# Designing a minibinder for a Toprim domain-containing protein

The target is a Toprim domain-containing protein.

Target sequence: MNILQQNIEFNKFLFDFINQLNSEYINGAIILVEGKKDTNALVSLGFIGKTIEYCNNNNLSKIELKTQVYDKIIILFDYDAEGRRLTRKVLLRLNKTSIIELKYRRNLSFMSNNSIKRIEELSNFNPYIVLTENFI

Starting binder sequence: MEGLTQKQVNIAASIAFYVYQAEGGKKLSKEEKILLLEKVRENPVDNALEIVEIMIELRKKAQ

Here is the predicted structure of the unmutated complex.
């Protein structure tokens, strides 16, 4: 178990992060991730919405068609070179026709002190420990 | 939380928190918690929004 997994401040951040994503989804946003493992990680932390998985779609035109019915696109690609490349690729294609939100990606990187490289790694955390006594 | 996976517990916590915030910070009653856990145990993750809607509707009727 690494230091980040035991960090109370990061676990409080993750709880708020997931609940903000839930609110975003309910209010018309869609999350774009690289693959199924990233979706599974978000769900394991309590995300109740849907994602669009880049790897399941053949090209940016298909991504554009799937995202155009949403009010906002939240990009959560991995922080490695490929994820940064895909982030730039989606921004260049869709920035003029869609609202693209990068703050969740930026905030996750900042609050993890850059220790998370792949979104799927979030499945190693349990933000529930922080708040379950108060709500369930 | 007997009979629930950690994933189910986390989904229940997210639903509870959303309902809490949607109603101006009103904590769930014991009866609401029991219902929430029963619904989460019975439903796949894909139905979490339906559970949210049920919980919010019940609160409206109680007003």
């Amino acid at each position: 178990m690494n230091i980040l997994q035991q960090n109370i401040e990061f676990n409080k951040f993750l709880f708020d992060f997931i609940n903000q994503l839930n609110s975003e989804y309910i209010n018309g946003a869609i999350i774009l991730v690289e693959g199924k493992k990233d979706t599974n990680a978000l769900v394991s932390l309590g995300f109740i919405g849907k994602t669009i998985e880049y790897c399941n779609n053949n090209n940016l035109s298909k991504i554009e068609l799937k995202t155009q019915v949403y009010d906002k696109i939240i990009i959560l690609f991995d922080y490695d070179a490929e994820g940064r490349r895909l982030t730039r690729k989606v921004l260049l294609r869709l920035n003029k026709t869609s609202i693209i939100e990068l703050k969740y990606r930026r905030n996750l990187s900042f609050m993890s002190n850059n220790s998370i490289k792949r979104i799927e790694e979030l499945s190693n955390f349990n933000p529930y420990i922080v708040l379950t006594e108060n709500f369930i | 939380m007997e009979g629930l996976t950690q994933k189910q517990v986390n989904i229940a916590a997210s639903i509870a928190f959303y309902v809490y915030q949607a109603e101006g910070g009103k904590k769930l009653s014991k009866e609401e918690k029991i219902l929430l856990l029963e619904k989460v145990r019975e439903n796949p993750v894909d139905n979490a929004l339906e559970i949210v809607e049920i919980m919010i509707e019940l609160r409206k009727k109680a007003q």

All structures and binding effects here are computed estimates, and only experiments could confirm them.

## The helices facing target I48 and I136

Q: Binder V52, in helix 3, just grazes target I48. What does V52->L do?

A: It is predicted to be helpful, and this variant becomes the running best. L52 lightly touches both I26 and I48 of the target. Leucine's longer reach probably suits this hydrophobic patch.

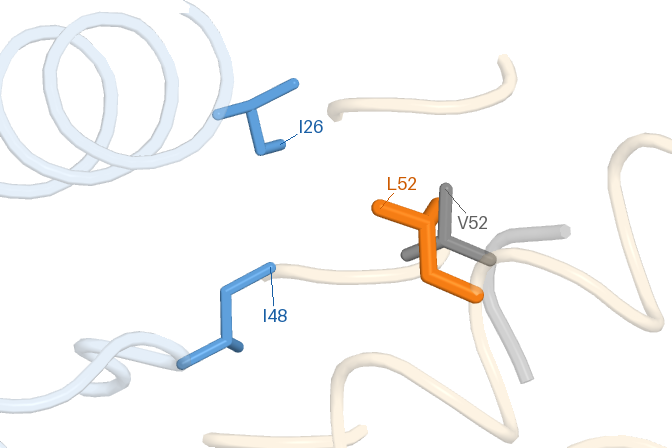
V52->L beside target I26 and I48, with the old side chain gray, the new one orange and target residues blue. The close-ups each come from a single predicted structure, whose polar contacts are dashed; the text counts only contacts that most of the models share.

Q: In binder helix 1, N10 hydrogen-bonds to the backbone of target S44, and A13 brushes target I136. In helix 3, A48 rests on target I48. How does N10->F + A13->S + A48->V fare?

A: It is a far poorer predicted binder, with no reliable placement on the target. Phenylalanine cannot make asparagine's side-chain hydrogen bond, and valine may crowd a close contact, but the effects cannot be separated.

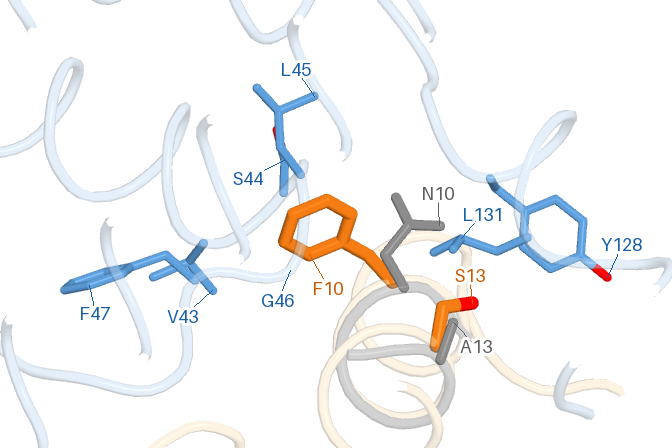
N10->F and A13->S, laid onto the earlier design's pose, near target S44, L45, G46 and Y128.

Q: Binder A12 in helix 1 and K33 in helix 2 both lie against target I136, while binder I15 skims target I48. What about A12->F + I15->Y + K33->I?

A: This is expected to hurt badly, and the bound arrangement becomes uncertain. The added rings may not fit along helix 1, though the loss of the lysine could also matter.

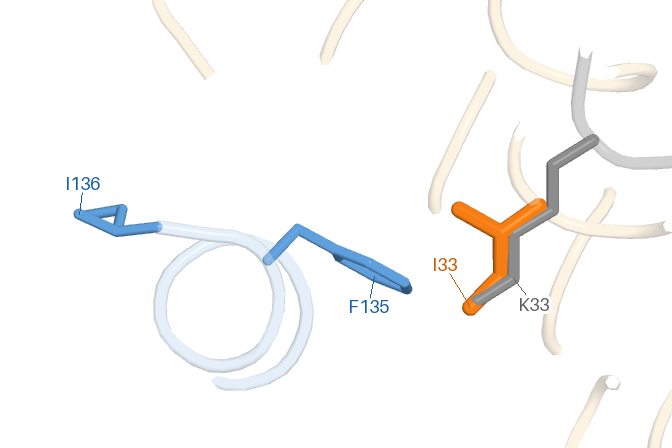
K33->I near target F135 and I136.

## Along helix 1 and its neighbors

Q: Early in helix 1, binder K7 contacts target S44 and binder V9 contacts target Y128. What follows from K7->Q + V9->K?

A: The pair is predicted to boost binding and joins L52 in the running best. Q7 touches target V43 as well as S44, K9 only grazes Y128, and binder N10 gains contact with target L45. The helix may settle more snugly here, although neither mutation can be credited alone.

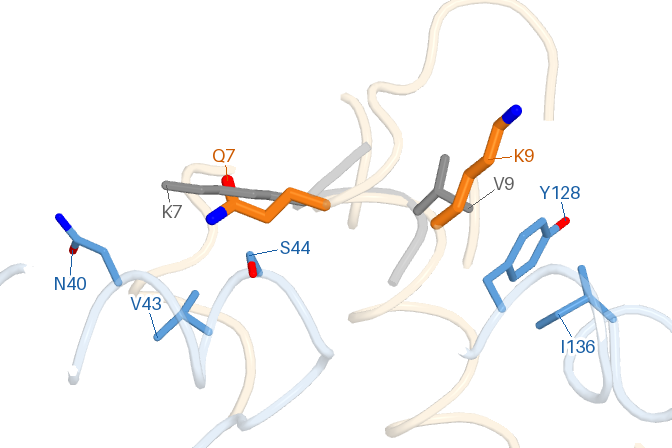
K7->Q and V9->K near target V43, S44 and Y128.

Q: Farther along helix 1, binder F17 sits against target F15, N19 and F135, and binder Y18 against target I26. Binder R59, in helix 3, has no lasting contact. What does F17->Y + Y18->Q + R59->M do?

A: It is predicted to be very harmful. No trustworthy complex emerges, so there are no new contacts to show which mutation is responsible.

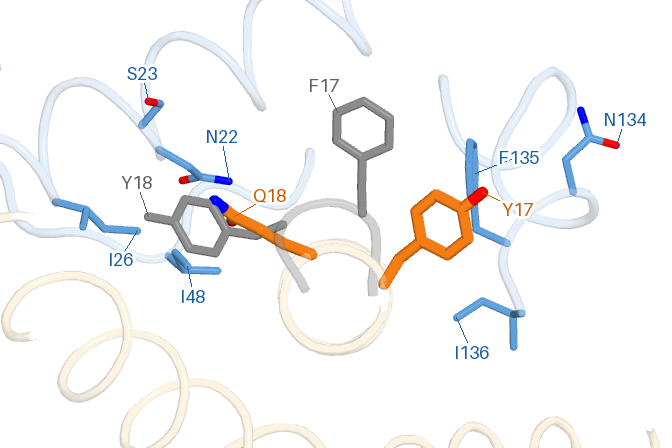
F17->Y and Y18->Q, laid onto the earlier design's pose, near target N22, S23, I26 and F135.

Q: Binder K33 leans on target I136, and binder L52 lightly meets target I26 and I48. How does K33->R + L52->F compare with the running best?

A: Predicted binding diminishes sharply, and the binder's position is left in doubt. Arginine keeps the charge and phenylalanine the hydrophobic character, so size or shape may be the problem at either site.

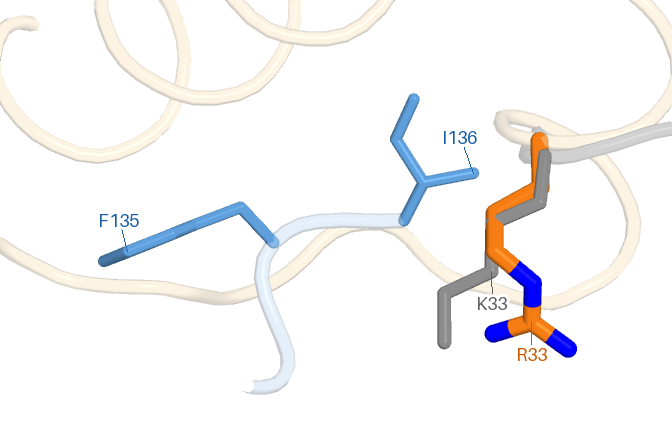
K33->R near target F135 and I136.

Q: Binder A16 is just within reach of target F135 and I136, and binder Y18 covers target I26. What about A16->V + Y18->T?

A: This variant is a much poorer predicted binder and finds no dependable fit. Valine and threonine both branch close to the backbone, which helices tend to disfavor, so helix 1 itself may suffer.

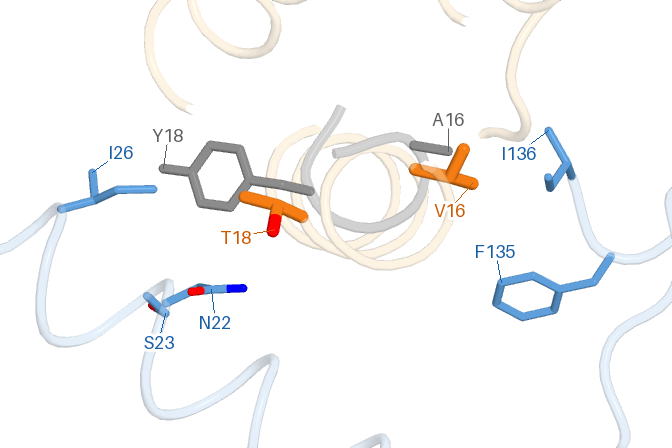
A16->V and Y18->T near target I26, F135 and I136.

Q: What happens with Y18->Q alone, replacing the binder ring that lies on target I26?

A: It is expected to hurt greatly, again without a credible bound structure. Losing the ring's cover over I26 may be costly in this particular sequence, but there are no contacts to confirm that.

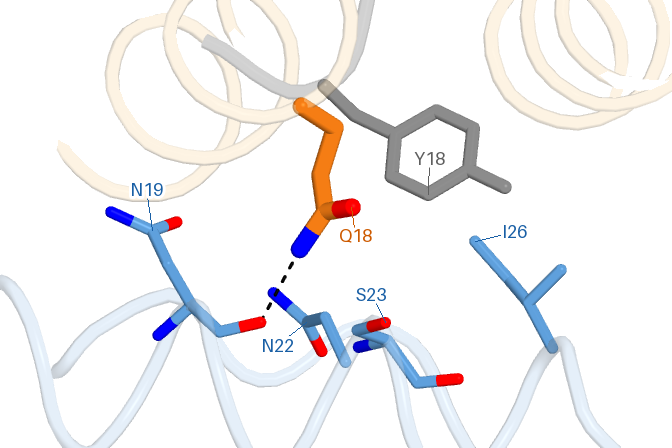
Y18->Q near target N19, N22, S23 and I26.

Q: Binder N10 hydrogen-bonds to the backbone of target S44 and touches target L45. What does N10->H do?

A: It is predicted to be strongly harmful. Yet H10 keeps both interactions, adds hydrogen bonds to target N126 and Y128, and presses against the loop from N126 to Y128. These contacts do not explain the loss. The ring may be awkward in a space that suits a small amide.

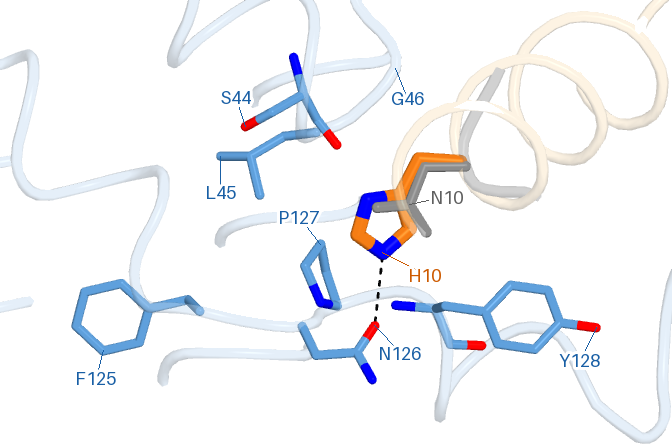
N10->H among target S44, L45, N126, P127 and Y128.

## Helix 3 and the binder's N-terminus

Q: Binder L49, in helix 3, nestles against target Y25 and I48. How does L49->H fare?

A: It is a poorer predicted binder. H49 keeps Y25 but loses I48, and binder L52's firmer contact with I48 does not compensate. A flat, polar ring probably matches this greasy patch less well than leucine does.

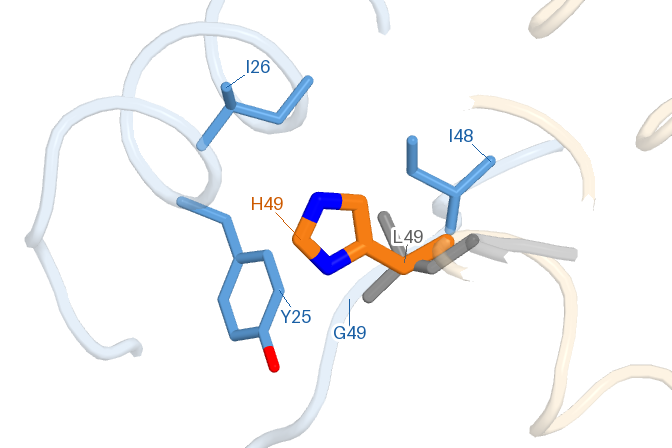
L49->H beside target Y25, I26 and I48.

Q: In helix 1, binder Q6 hydrogen-bonds to target N126 and binder A12 brushes target I136. Binder L49 still meets target Y25 and I48. What follows from Q6->D + A12->S + L49->F?

A: The combination is predicted to diminish binding severely, leaving no clear docking position. The shorter aspartate might not reach N126, or phenylalanine might fit poorly in leucine's place. The serine cannot be ruled out either.

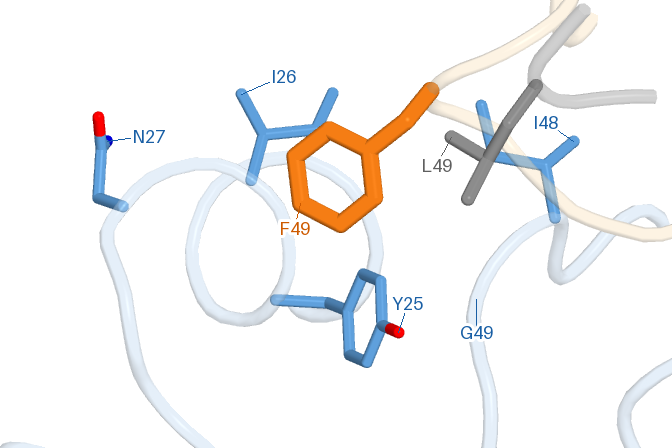
L49->F, laid onto the earlier design's pose, near target Y25, I26 and I48.

Q: Binder M1, in the N-terminal loop, touches target Y128 and I136. What about M1->W?

A: It is expected to hurt. W1 makes no persistent contact with the target, which suggests that flexible methionine can settle where a large, rigid ring cannot.

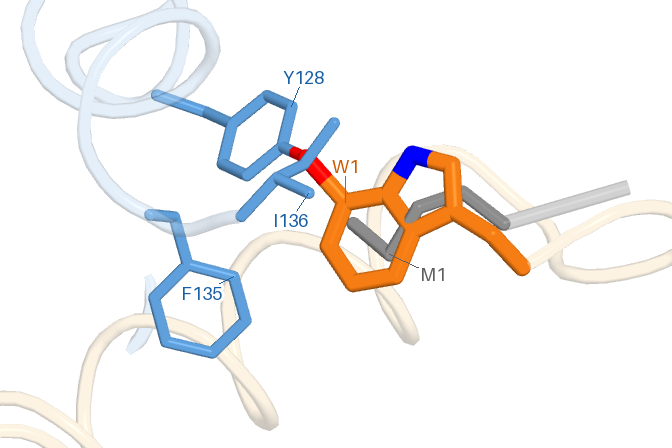
M1->W near target Y128, F135 and I136.

## The far end of helix 1, the loops and helix 3

Q: Binder F17 contacts target F15, N19 and F135, and binder Y18 contacts target I26. Binder N47, in helix 3, makes no regular contact. What does F17->Y + Y18->Q + N47->K do?

A: It is a better predicted binder, and all three mutations enter the running best. Y17 keeps the phenylalanine's partners. Q18 still touches I26 and hydrogen-bonds to target S23 and the backbone of N19, while K47 stays clear of the target.

Those bonds plausibly help, but Y18->Q was predicted to be very harmful both alone and with F17->Y + R59->M. The contacts do not explain why having K47 and keeping R59 changes the result. An effect on the binder's own fold or charge is possible.

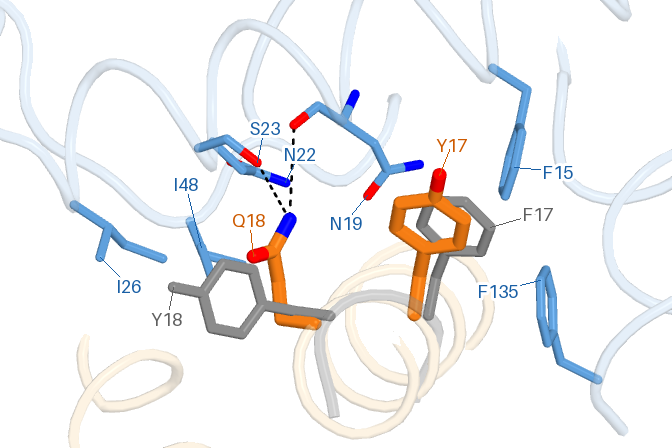
F17->Y and Y18->Q near target F15, N19, S23, I26 and F135.

Q: Binder K27, in the loop after helix 1, grazes target N134. Binder I54 and K61, in helix 3, do not engage the target. How does K27->P + I54->E + K61->E fare?

A: It is predicted to be harmless but no improvement, so the running best stands. None of the new residues holds a contact with the target, which may be why so little changes.

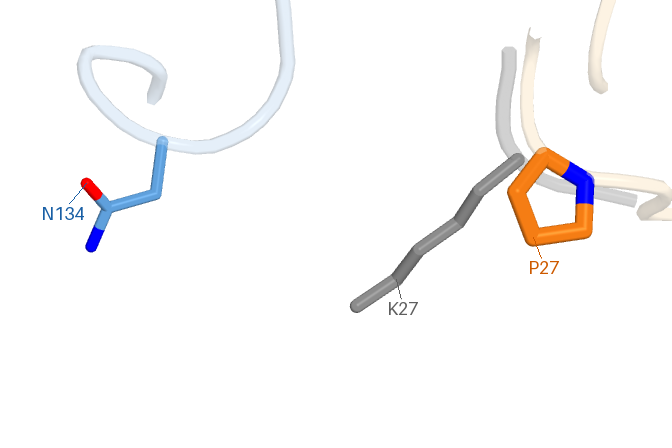
K27->P near target N134.

Q: Binder Q21, in helix 1, has no settled partner. Binder K27 grazes target N134, and binder V45, in helix 3, rests on target V43. What about Q21->K + K27->P + V45->P?

A: This is expected to help, and the variant becomes the running best. K21 hydrogen-bonds to target S23, P27 lies against N134, and P45 keeps the V43 contact. Elsewhere, binder N10 reaches target P127, binder A13 reaches target I129, and binder S14 hydrogen-bonds to target N19. Binder Q6 loses its bond to target N126, and binder Y17 loses target F15.

The binder seems to reseat slightly. Proline can stiffen a loop and often suits a helix's first turn, where P45 sits, but the gain belongs to the set.

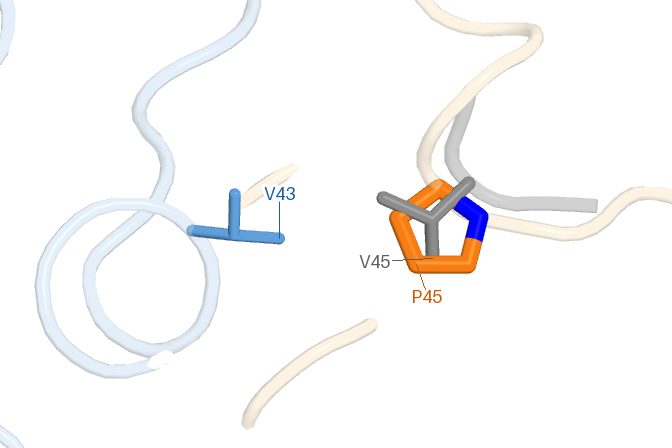
V45->P beside target V43.

Q: Binder Y17 contacts target N19 and F135, and binder P45 contacts target V43. Binder N43, in the loop before helix 3, has no stable contact. What does Y17->F + N43->L + P45->G do?

A: It is predicted to be very harmful. F17 keeps N19 and F135, but neither L43 nor G45 engages the target. The recent gains at binder N10, A13 and S14 vanish, while binder Q7 picks up target V43 and binder L37 picks up target I136. Glycine may loosen the start of helix 3 as well as giving up a contact, though no mutation is isolated.

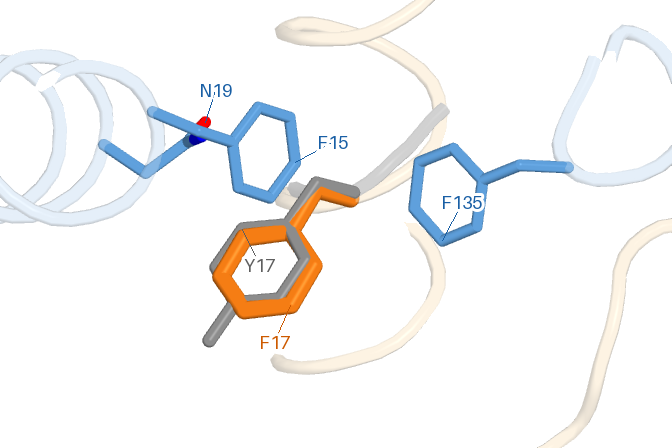
Y17->F near target F15, N19 and F135.

## What this target wants

The overall best design carries K7->Q + V9->K + F17->Y + Y18->Q + Q21->K + K27->P + V45->P + N47->K + V52->L. It is a far better predicted binder than the starting design, and its interface is modelled with confidence.

Its sequence: MEGLTQQQKNIAASIAYQVYKAEGGKPLSKEEKILLLEKVRENPPDKALEILEIMIELRKKAQ

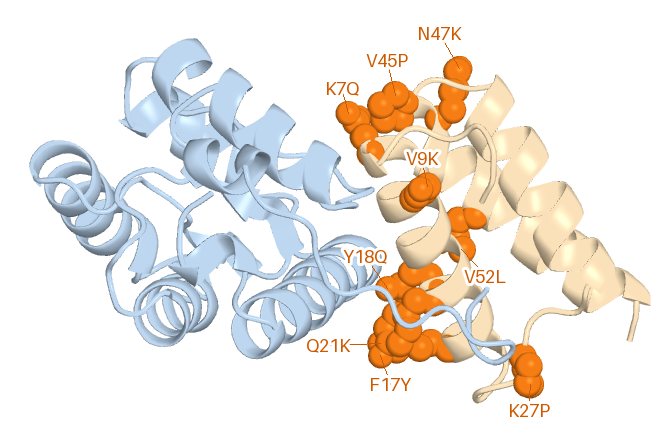
The whole final complex, with the target pale blue, the binder pale orange and side chains that differ from the start as orange spheres.

The predictions favor a binder whose helix 1 carries most of the interface. It has a small amide at position 10 to bond with the backbone of target S44, and a serine at 14 to bond with target N19, N22 and the backbone of G46. Small residues at 13 and 16 fit against target I129, F135 and I136, and aromatic rings at 17 and 20 meet target F135. Binder Q18 and K21 offer hydrogen bonds to target S23, although the glutamine is favored only in company with Y17 and K47.

Around this helix, the predictions favor aliphatic residues, binder I11, A48 and L49, on the patch formed by target Y25 and I48, with leucine over valine at nearby position 52. Binder P45 covers target V43, and flexible binder M1 and K33 meet target I136.

They argue most directly against histidine at binder positions 10 and 49 and tryptophan at 1. Bulkier residues at 12, 15, 16 and 52, replacements for K33, and glycine at 45 also deserve caution, though these were tried only in combinations. Extra contacts alone do not make a better predicted binder, and a mutation's effect can depend on the others around it.